# Reading a minibinder's interface with a sigma factor

The target is a sigma-70 family RNA polymerase sigma factor from Acidobacteriota, or possibly one domain of it.

Target sequence: MPEPAPARDPRPEAALVQAAAQGDPVAFEALVRPHLGMLFRVIDRILGNEAESQDALQDALLTLHRELPGFHGASKFSTWAYRICVNQALMARRKRVRRREDAIEDLMPRFGDEGHHMNVDTILDWSEDAEALMKVEQEELKARVRSGLDRLSDDQRAVFVLRDLEGWNTDEIARHLGITRELVRQRVHRARLALRALLPEFAPTQFAPPQEGR

Starting binder, 74 residues: MMSLEEFIEELVEEAEEVDPEELLRRVRRYLRENYSFETLRRALERAREVENEEVADALIIAAIVVILKEDDEQ

Predicted complex (target, then binder):
């Protein structure tokens, strides 16, 4: 539920859902508008390409409109809409993966784009002074995390989003991505390793990321 | 709710009996329910110190997830 100042339509969500399901376009817009930013973000996290994400959002909105009469309120509208957007993003991703299969010969994980250099220039050195870490800007940490998600390979990003952000189990991920359960587990593990490598100052001492003397 | 340190101690005690996905779920829930930058920072610092690799992984990944999800809910 959005908490900002009321939208231009004061009707409660349940009434908007009912009216939109009966074909009221004003109700549909009022229902969806507060969520558009979040819906785009979830799609873009999966696709990692703004133009494709805009197209997938458009398709998702059409699907939302078509399927809304079947929404019976077992969950919040935002949760239901979010799921549809994830599915649309996965459909768009499957099409991109098929085009890529003609030229695929490199399944090597990528930890950020050649982006190990992210470790070189902008890494935050907090270990010098514990109080200096307390002064690290929240926005810098958030930006590093978001940048890290964008730098995952397409395969790593898809499994991380589905597993860790969306909470899908291994069977669901395997079915929707068309891969084995074992490959899901491997990709989830590698995606998590790649993201931890973006925050090396927090890695445990007995767990050594790829490092310096190799 | 219990302090971060008490929570981490319980996770370490249970780590060998709880699968890694459940560990992650528990840490994520704790960080969401006790969200502050200071709590996130301390969880990340403790990840460096815990002796159990799965708990350390859970702390780091949960912090990342909470950061990403927190923006969605603002």
């Amino acid at each position: 539920m959005p908490e900002p100042a009321p939208a231009r339509d004061p009707r409660p969500e349940a009434a908007l859902v009912q009216a939109a399901a009966q074909g009221d376009p004003v109700a549909f817009e009022a229902l969806v508008r507060p969520h558009l930013g979040m819906l785009f973000r979830v799609i873009d996290r999966i696709l990692g390409n703004e133009a494709e994400s805009q197209d997938a959002l458009q398709d998702a909105l059409l699907t939302l409109h078509r399927e809304l009469p079947g929404f019976h309120g077992a969950s919040k509208f935002s949760t239901w809409a979010y799921r549809i957007c994830v599915n649309q993003a996965l459909m768009a991703r499957r099409k991109r993966v098929r085009r890529r299969e003609d030229a695929i010969e490199d399944l090597m994980p990528r930890f950020g784009d050649e982006g190990h250099h992210m470790n070189v220039d902008t890494i935050l050195d907090w270990s010098e002074d514990a109080e200096a870490l307390m002064k690290v800007e929240q926005e810098e940490l958030k930006a590093r995390v978001r940048s890290g998600l964008d730098r995952l390979s397409d395969d790593q990003r898809a499994v991380f989003v589905l597993r860790d952000l969306e909470g899908w189990n291994t069977d669901e991920i395997a079915r929707h991505l068309g891969i084995t359960r074992e490959l899901v587990r491997q990709r989830v593990h590698r995606a998590r390793l790649a993201l931890r490598a973006l925050l090396p100052e927090f890695a445990p001492t007995q767990f050594a990321p790829p490092q310096e003397g190799r | 709710m219990m302090s971060l340190e008490e929570f981490i101690e319980e996770l370490v005690e249970e780590a060998e009996e709880v699968d890694p996905e459940e560990l992650l779920r528990r840490v994520r829930r704790y960080l969401r329910e006790n969200y502050s930058f200071e709590t996130l920072r301390r969880a990340l610092e403790r990840a460096r110190e815990v002796e159990n690799e799965e708990v350390a992984d859970a702390l780091i990944i949960a912090a990342i997830v909470v950061i990403l999800k927190e923006d969605d809910e603002q």

The site is mostly helical. The target's Leu141, Val145, Leu149, Phe160, Leu165, Leu199 and Phe202 offer hydrophobic surface, while its Arg41, Arg45, Arg146, Arg192 and Arg196 supply positive charge. The binder meets them mainly through helix 4, with further contacts from helices 2 and 3.

All structures and outcomes here are model predictions, so experiments might show something different. Each trial makes replacements in the best binder so far, called the parent.

## Trial 1

Q: The binder's Leu24 (helix 2) grazes target Asp164 and Arg192. Its Arg48 (helix 3) hydrogen-bonds to the backbone of target Glu201 and rests on Phe202, while its Ile67 (helix 4) lies against target Leu141, Lys142 and Val145. Is L24A+R48E+I67L predicted to improve or spoil binding?

A: It is predicted to spoil it. The pose shifts, Ala24 has no lasting contact, Glu48 only brushes target Pro200, and Leu67 loses target Val145. Contacts thin at all three positions, so none can be singled out.

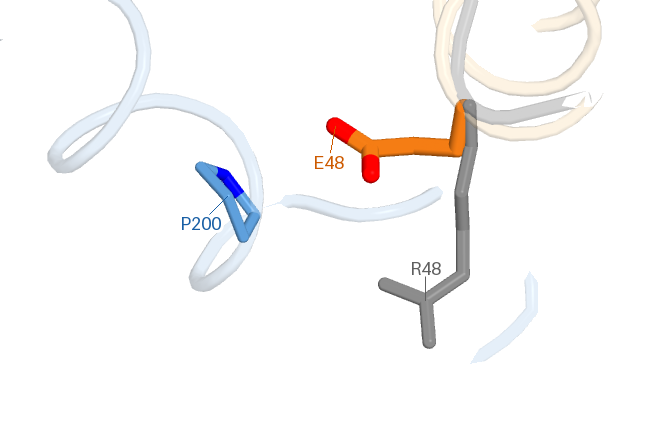
R48E near target Pro200, with the old binder laid onto the new pose, the old side chain gray, the new one orange and the target blue. Each close-up shows one of several predicted models, with close polar atoms joined by dashes; a bond that most other predictions lack is treated as absent in the text.

## Trial 2

Q: Glu45, in binder helix 3, just reaches target Phe202. In predicted binding, is E45K an improvement or a regression?

A: Neither; it performs on par with the parent. Lys45 only skims target Ser127, suggesting that this position is too peripheral for its charge to matter much.

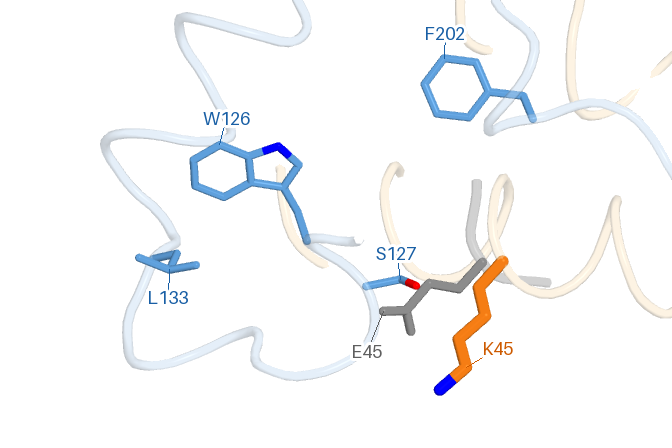
E45K with target Trp126, Ser127, Leu133 and Phe202.

## Trial 3

Q: Glu21, in binder helix 2, forms a salt bridge with target Arg192. How does E21R bind compared with the parent?

A: It is predicted to bind more weakly. The bridge disappears, and Arg21 sits close to target Arg163. Exchanging attraction for repulsion is the likely cost, although some helix 4 packing is also lost.

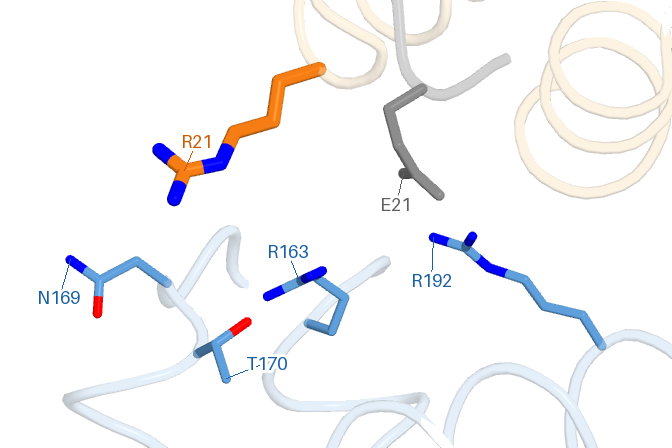
E21R with target Arg163, Asn169, Thr170 and Arg192.

## Trial 4

Q: E45I puts a branched hydrophobic side chain where the binder's Glu45 brushes target Phe202. Should we expect it to improve or spoil binding?

A: In the model, it seems to do neither. Ile45 finds no stable partner, and although binder Leu68 gains contact with target Arg45, the parent stays. As with lysine, position 45 appears to contribute little.

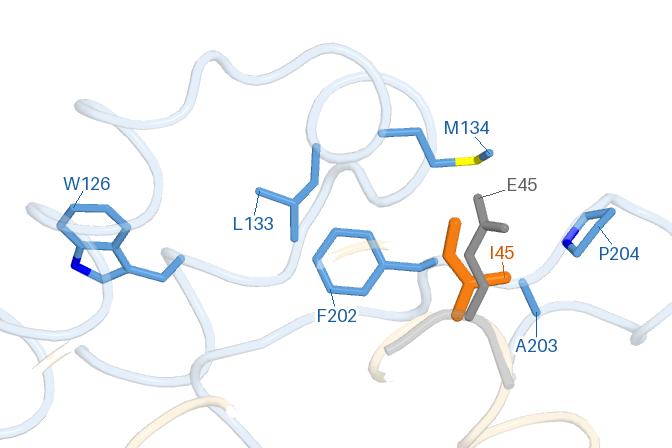
E45I with target Trp126, Leu133, Met134 and Phe202.

## Trial 5

Q: Leu68, in binder helix 4, nestles against target Val145, Leu149 and Leu165. Is L68Q an improvement or a regression in modelled binding?

A: Neither; it roughly matches the parent. Gln68 keeps those neighbors and adds a backbone hydrogen bond with target Arg45. The pose shifts, and contacts gained and lost elsewhere may cancel out.

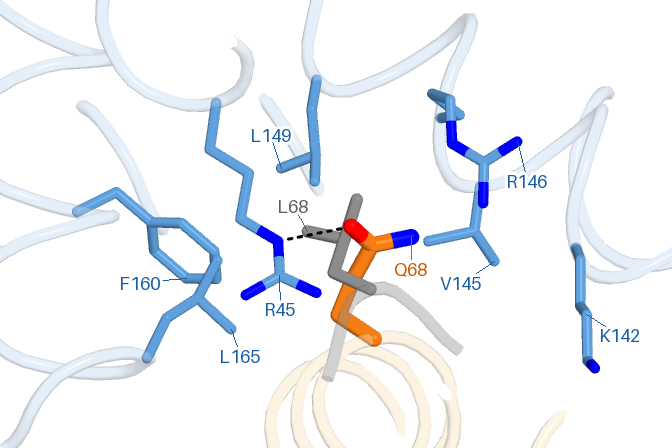
L68Q with target Arg45, Val145, Leu149 and Leu165.

## Trial 6

Q: In binder helix 3, Glu45 grazes target Phe202, and Ala47 grazes target Phe202 and Pro204. Binder Ile67 sits against target Leu141, Lys142 and Val145. How does E45L+A47L+I67R compare with the parent?

A: It is predicted to bind far more weakly. Leu45 holds no contact, Leu47 meets target Leu199, and Arg67 scarcely reaches the isoleucine's former partners. Placing a positive charge beside hydrophobic residues and a lysine is a plausible cause, but I67R is not tested alone.

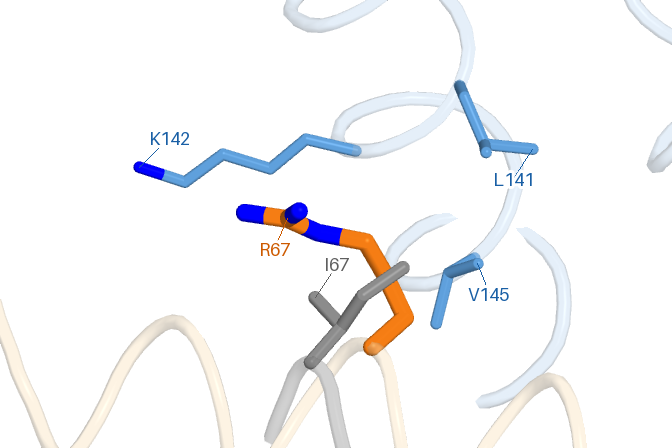
I67R with target Leu141, Lys142 and Val145.

## Trial 7

Q: The binder's loop residue Val50 has no regular target partner. In helix 4, its Asp57 salt-bridges to target Arg196 and its Ile61 leans on target Arg192. Does V50T+D57N+I61R tend to improve or spoil predicted binding?

A: It tends to spoil it. Thr50 stays unengaged, Asn57 trades the salt bridge for a hydrogen bond, and Arg61 brings a like charge against target Arg192. Both helix 4 replacements make the binder more positive opposite arginines, which probably hurts.

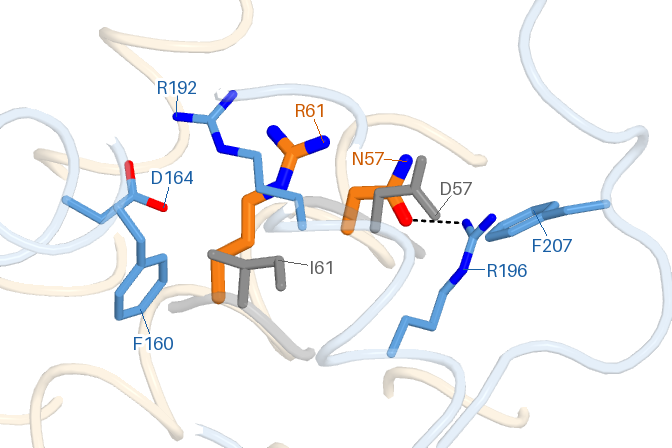
I61R and D57N with target Phe160, Asp164, Arg192 and Arg196.

## Trial 8

Q: Binder Phe37 (helix 3) covers target Gln138 and Leu141. In helix 4, binder Ile64 contacts target Val145 and Leu199, while binder Asp71 makes a salt bridge with target Arg146 and a backbone hydrogen bond with target Arg41. Is F37V+I64W+D71Q an improvement or a regression?

A: A predicted regression. Trp64 reaches additional target residues, Gly148, Leu195 and Leu198, but the pose shifts, Val37 loses target Leu141, and Gln71 gives up both polar links. Those losses may outweigh the new packing, or the bulky ring may displace the helix.

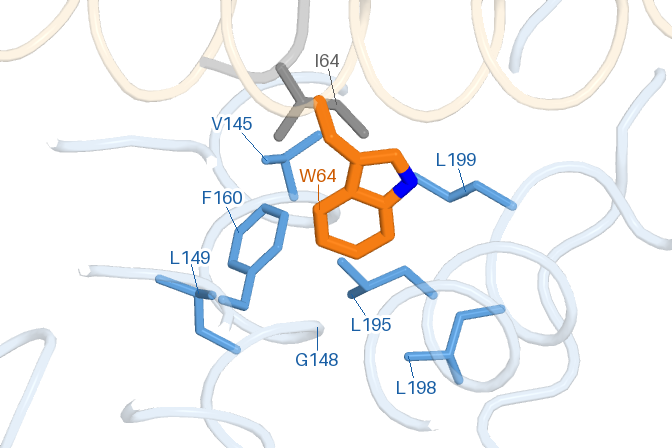
I64W with target Val145, Gly148, Leu195, Leu198 and Leu199.

## Trial 9

Q: F37N+R48D+D71W changes the binder residues that meet target Gln138 and Leu141, Glu201 and Phe202, and Arg41 and Arg146, respectively. How does it bind relative to the parent?

A: More weakly, by prediction. In a shifted pose, Asn37 only skims target Met134 and Gln138, Asp48 disengages, and Trp71 lies on target Lys142 with no salt bridge. Any of these losses could contribute.

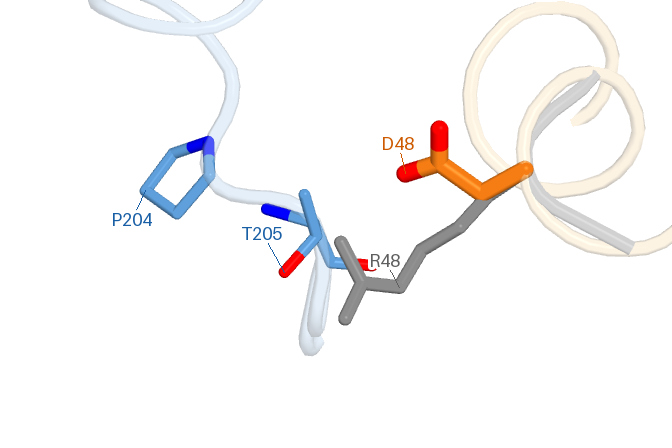
R48D near target Pro204 and Thr205, with the old binder overlaid on the new pose.

## Trial 10

Q: Val65, in binder helix 4, touches target Phe160, Asp164 and Leu165. Is V65I expected to improve or spoil binding?

A: It is expected to improve it, and this variant becomes the parent. Ile65 keeps target Phe160 and Asp164 but leaves Leu165. Meanwhile, binder Ile60 gains target Phe202 and binder Leu68 gains target Phe160. One extra carbon may help by settling the helix against these aromatic rings.

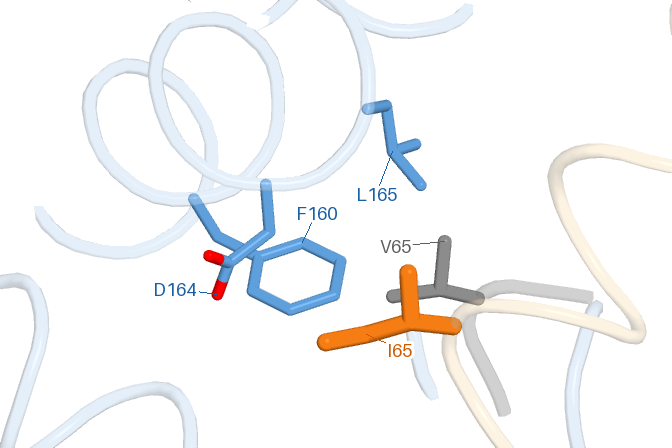
V65I with target Phe160, Asp164 and Leu165.

## Trial 11

Q: In this parent, Glu53 of binder helix 4 has no persistent target contact. For computed binding, is E53L an improvement or a regression?

A: Neither; it comes out about level and is not kept. Leu53 rests against target Pro204 and Phe207. The contacts do not explain why this added packing brings no gain.

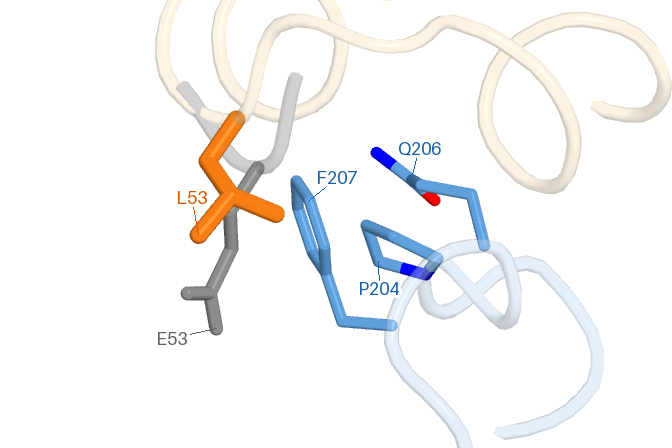
E53L with target Pro204, Gln206 and Phe207.

## Trial 12

Q: Binder Ala47 lightly touches target Phe202 and Pro204, binder Ala56 (helix 4) grazes the same proline, and the binder's loop residue Glu73 has no settled partner. How does A47I+A56V+E73S compare with the parent?

A: Its predicted binding is weaker. Ile47 and Val56 still make only glancing contacts, as does Ser73 with target Arg41. Binder Arg48 loses target Phe202, and target Leu165 exchanges binder Lys69 for Ile65. The larger side chains may disturb nearby packing, though the lost negative charge could also matter.

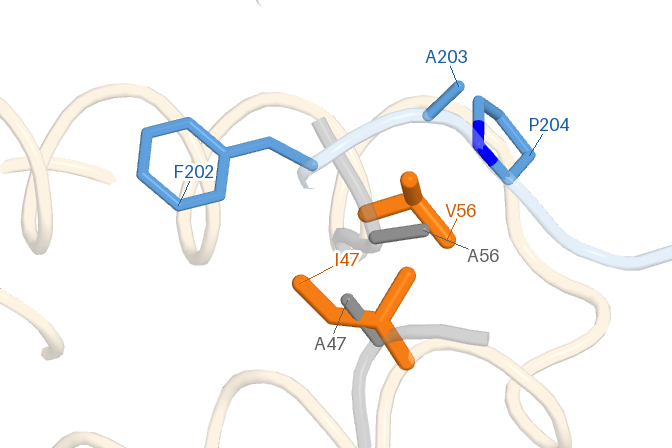
A47I and A56V with target Phe202, Ala203 and Pro204.

## Trial 13

Q: Asp72, in the loop after binder helix 4, salt-bridges to target Arg41 and Arg45. Does D72S tend to improve or spoil modelled binding?

A: It seems to do neither, so the parent is unchanged. Ser72 still lies against target Arg41 and hydrogen-bonds to Arg45. A small polar group apparently serves about as well as a charge here.

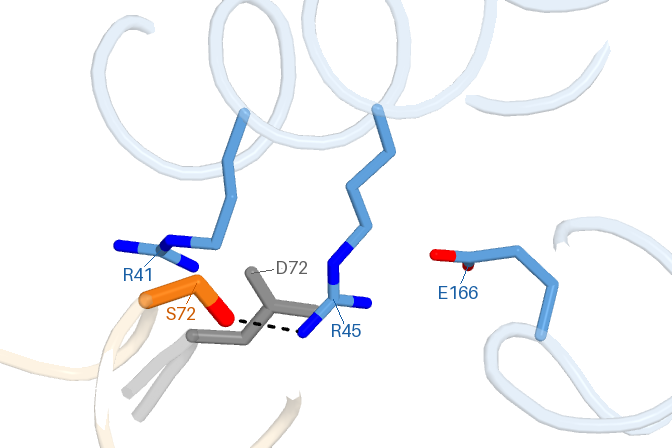
D72S with target Arg41, Arg45 and Glu166.

## Trial 14

Q: Binder Phe37 contacts target Gln138 and Leu141, binder Ile61 contacts target Arg192, and binder Asp72 pairs with target Arg41 and Arg45. Is F37M+I61M+D72S an improvement or a regression?

A: A predicted improvement, and all three replacements enter the parent. Met37 lies along target Gln138 and Lys142, Met61 reaches target Phe160, Arg192, Leu195 and Arg196, and Ser72 rests on target Arg41. Since D72S alone changes little, the flexible, hydrophobic methionines are the likelier contributors, though their effects cannot be separated.

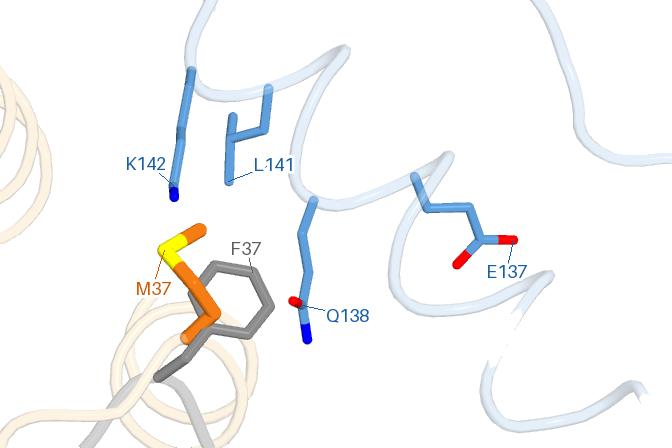
F37M with target Glu137, Gln138, Leu141 and Lys142.

## Trial 15

Q: The binder's Asp71 lies against target Arg146 and forms a salt bridge with it. How does D71E bind compared with the parent?

A: It is predicted to bind much as the parent does. The longer Glu71 retains the bridge, suggesting that charge matters more than reach at this position.

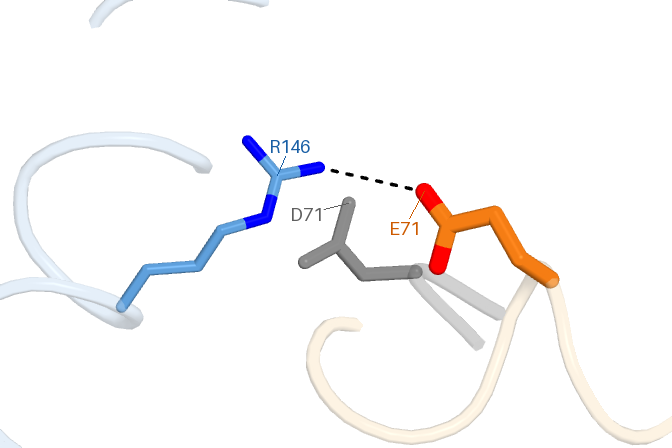
D71E with target Arg146, the old binder superimposed on the new pose.

## Trial 16

Q: Binder Arg48 rests on target Glu201 and Phe202 and hydrogen-bonds to that glutamate's backbone. Is R48K predicted to improve or spoil binding?

A: It appears to do neither. Lys48 loses the hydrogen bond but keeps the packing, so a long, positive side chain may be sufficient.

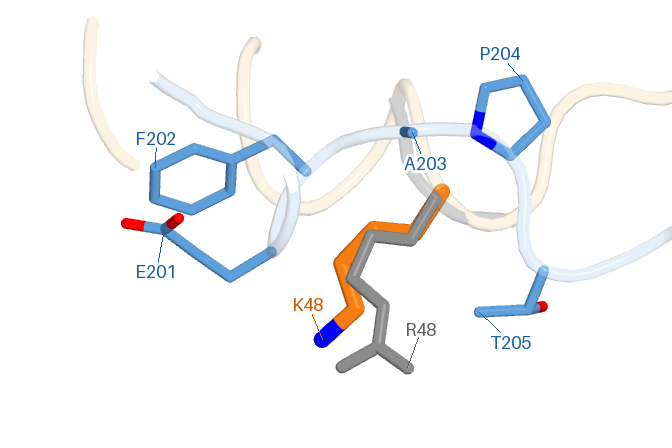
R48K with target Glu201, Phe202 and Thr205.

## Trial 17

Q: Glu38, in binder helix 3, makes faint contact with target Gln138. In predicted binding, is E38D an improvement or a regression?

A: Neither; it is on par. Asp38 keeps the same faint contact, which probably explains the tolerance. A new backbone-to-backbone hydrogen bond between binder Arg48 and target Thr205 brings no evident benefit.

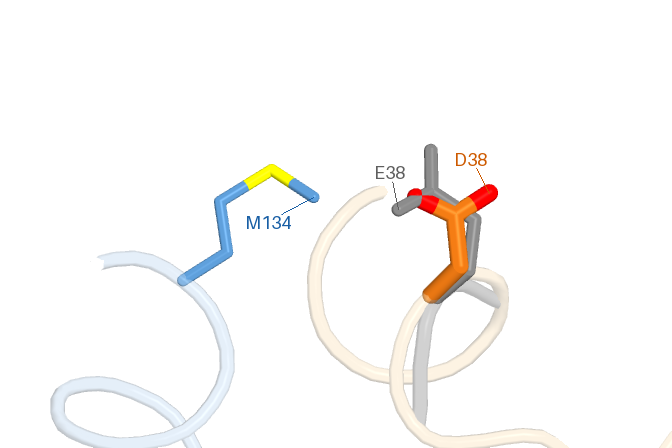
E38D with target Met134.

## Trial 18

Q: The binder's Pro20 (helix 2) and Glu54 (helix 4) lack stable target contacts, while its Arg48 engages target Glu201 and Phe202. How does P20Y+R48K+E54D compare with the parent?

A: Its computed binding is about the same, and the parent stays. Tyr20 leans on target Arg214, Asp54 salt-bridges to it, and Lys48 keeps its packing with a backbone hydrogen bond to target Thr205. Arg214 ends the target chain and may be too mobile to offer much.

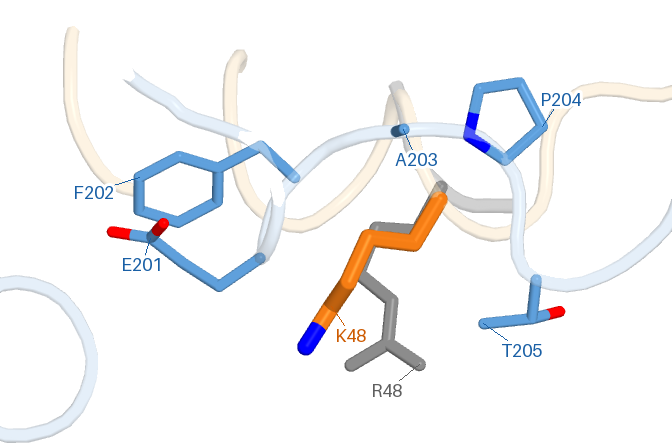
R48K with target residues Glu201 through Thr205.

## What this target wants

The best design carries F37M+I61M+V65I+D72S. It is predicted to bind better than the starting binder, and its interface is modelled with confidence.

Final binder: MMSLEEFIEELVEEAEEVDPEELLRRVRRYLRENYSMETLRRALERAREVENEEVADALIMAAIIVILKEDSEQ

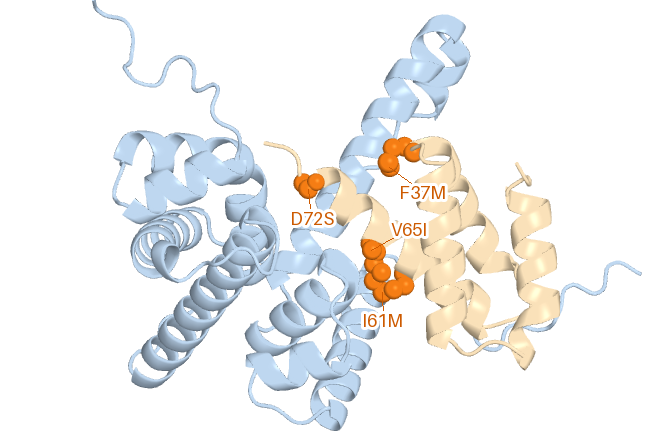
The final complex, with the target pale blue, the binder pale orange and side chains that differ from the start as orange spheres.

The predictions favor a hydrophobic face on binder helix 4, made of Ile60, Met61, Ile64, Ile65, Ile67 and Leu68. It covers the target's surface around Val145 and Phe160 and extends to Arg192 and Arg196. Isoleucine at 65 is the only replacement that helps alone, while methionines at 37 and 61 are favored in combination with Ser72. Position 68 also tolerates glutamine. On binder helix 3, Leu44 adds hydrophobic packing, and either arginine or lysine at 48 covers target Phe202.

Around this core, the predictions favor acidic binder residues facing target arginines: most clearly Glu21 opposite Arg192, and probably Asp57 opposite Arg196 and either acid at 71 opposite Arg146. Binder positions 38, 45, 53 and 72 tolerate the single replacements tried, and extra contacts with the target's tail bring no predicted gain.

The predictions argue against arginine at binder position 21. Less certainly, because the evidence comes from combined replacements, they also discourage arginine at 61 or 67, an acid at 48, tryptophan at 64, valine or asparagine at 37, and added bulk at 47 and 56.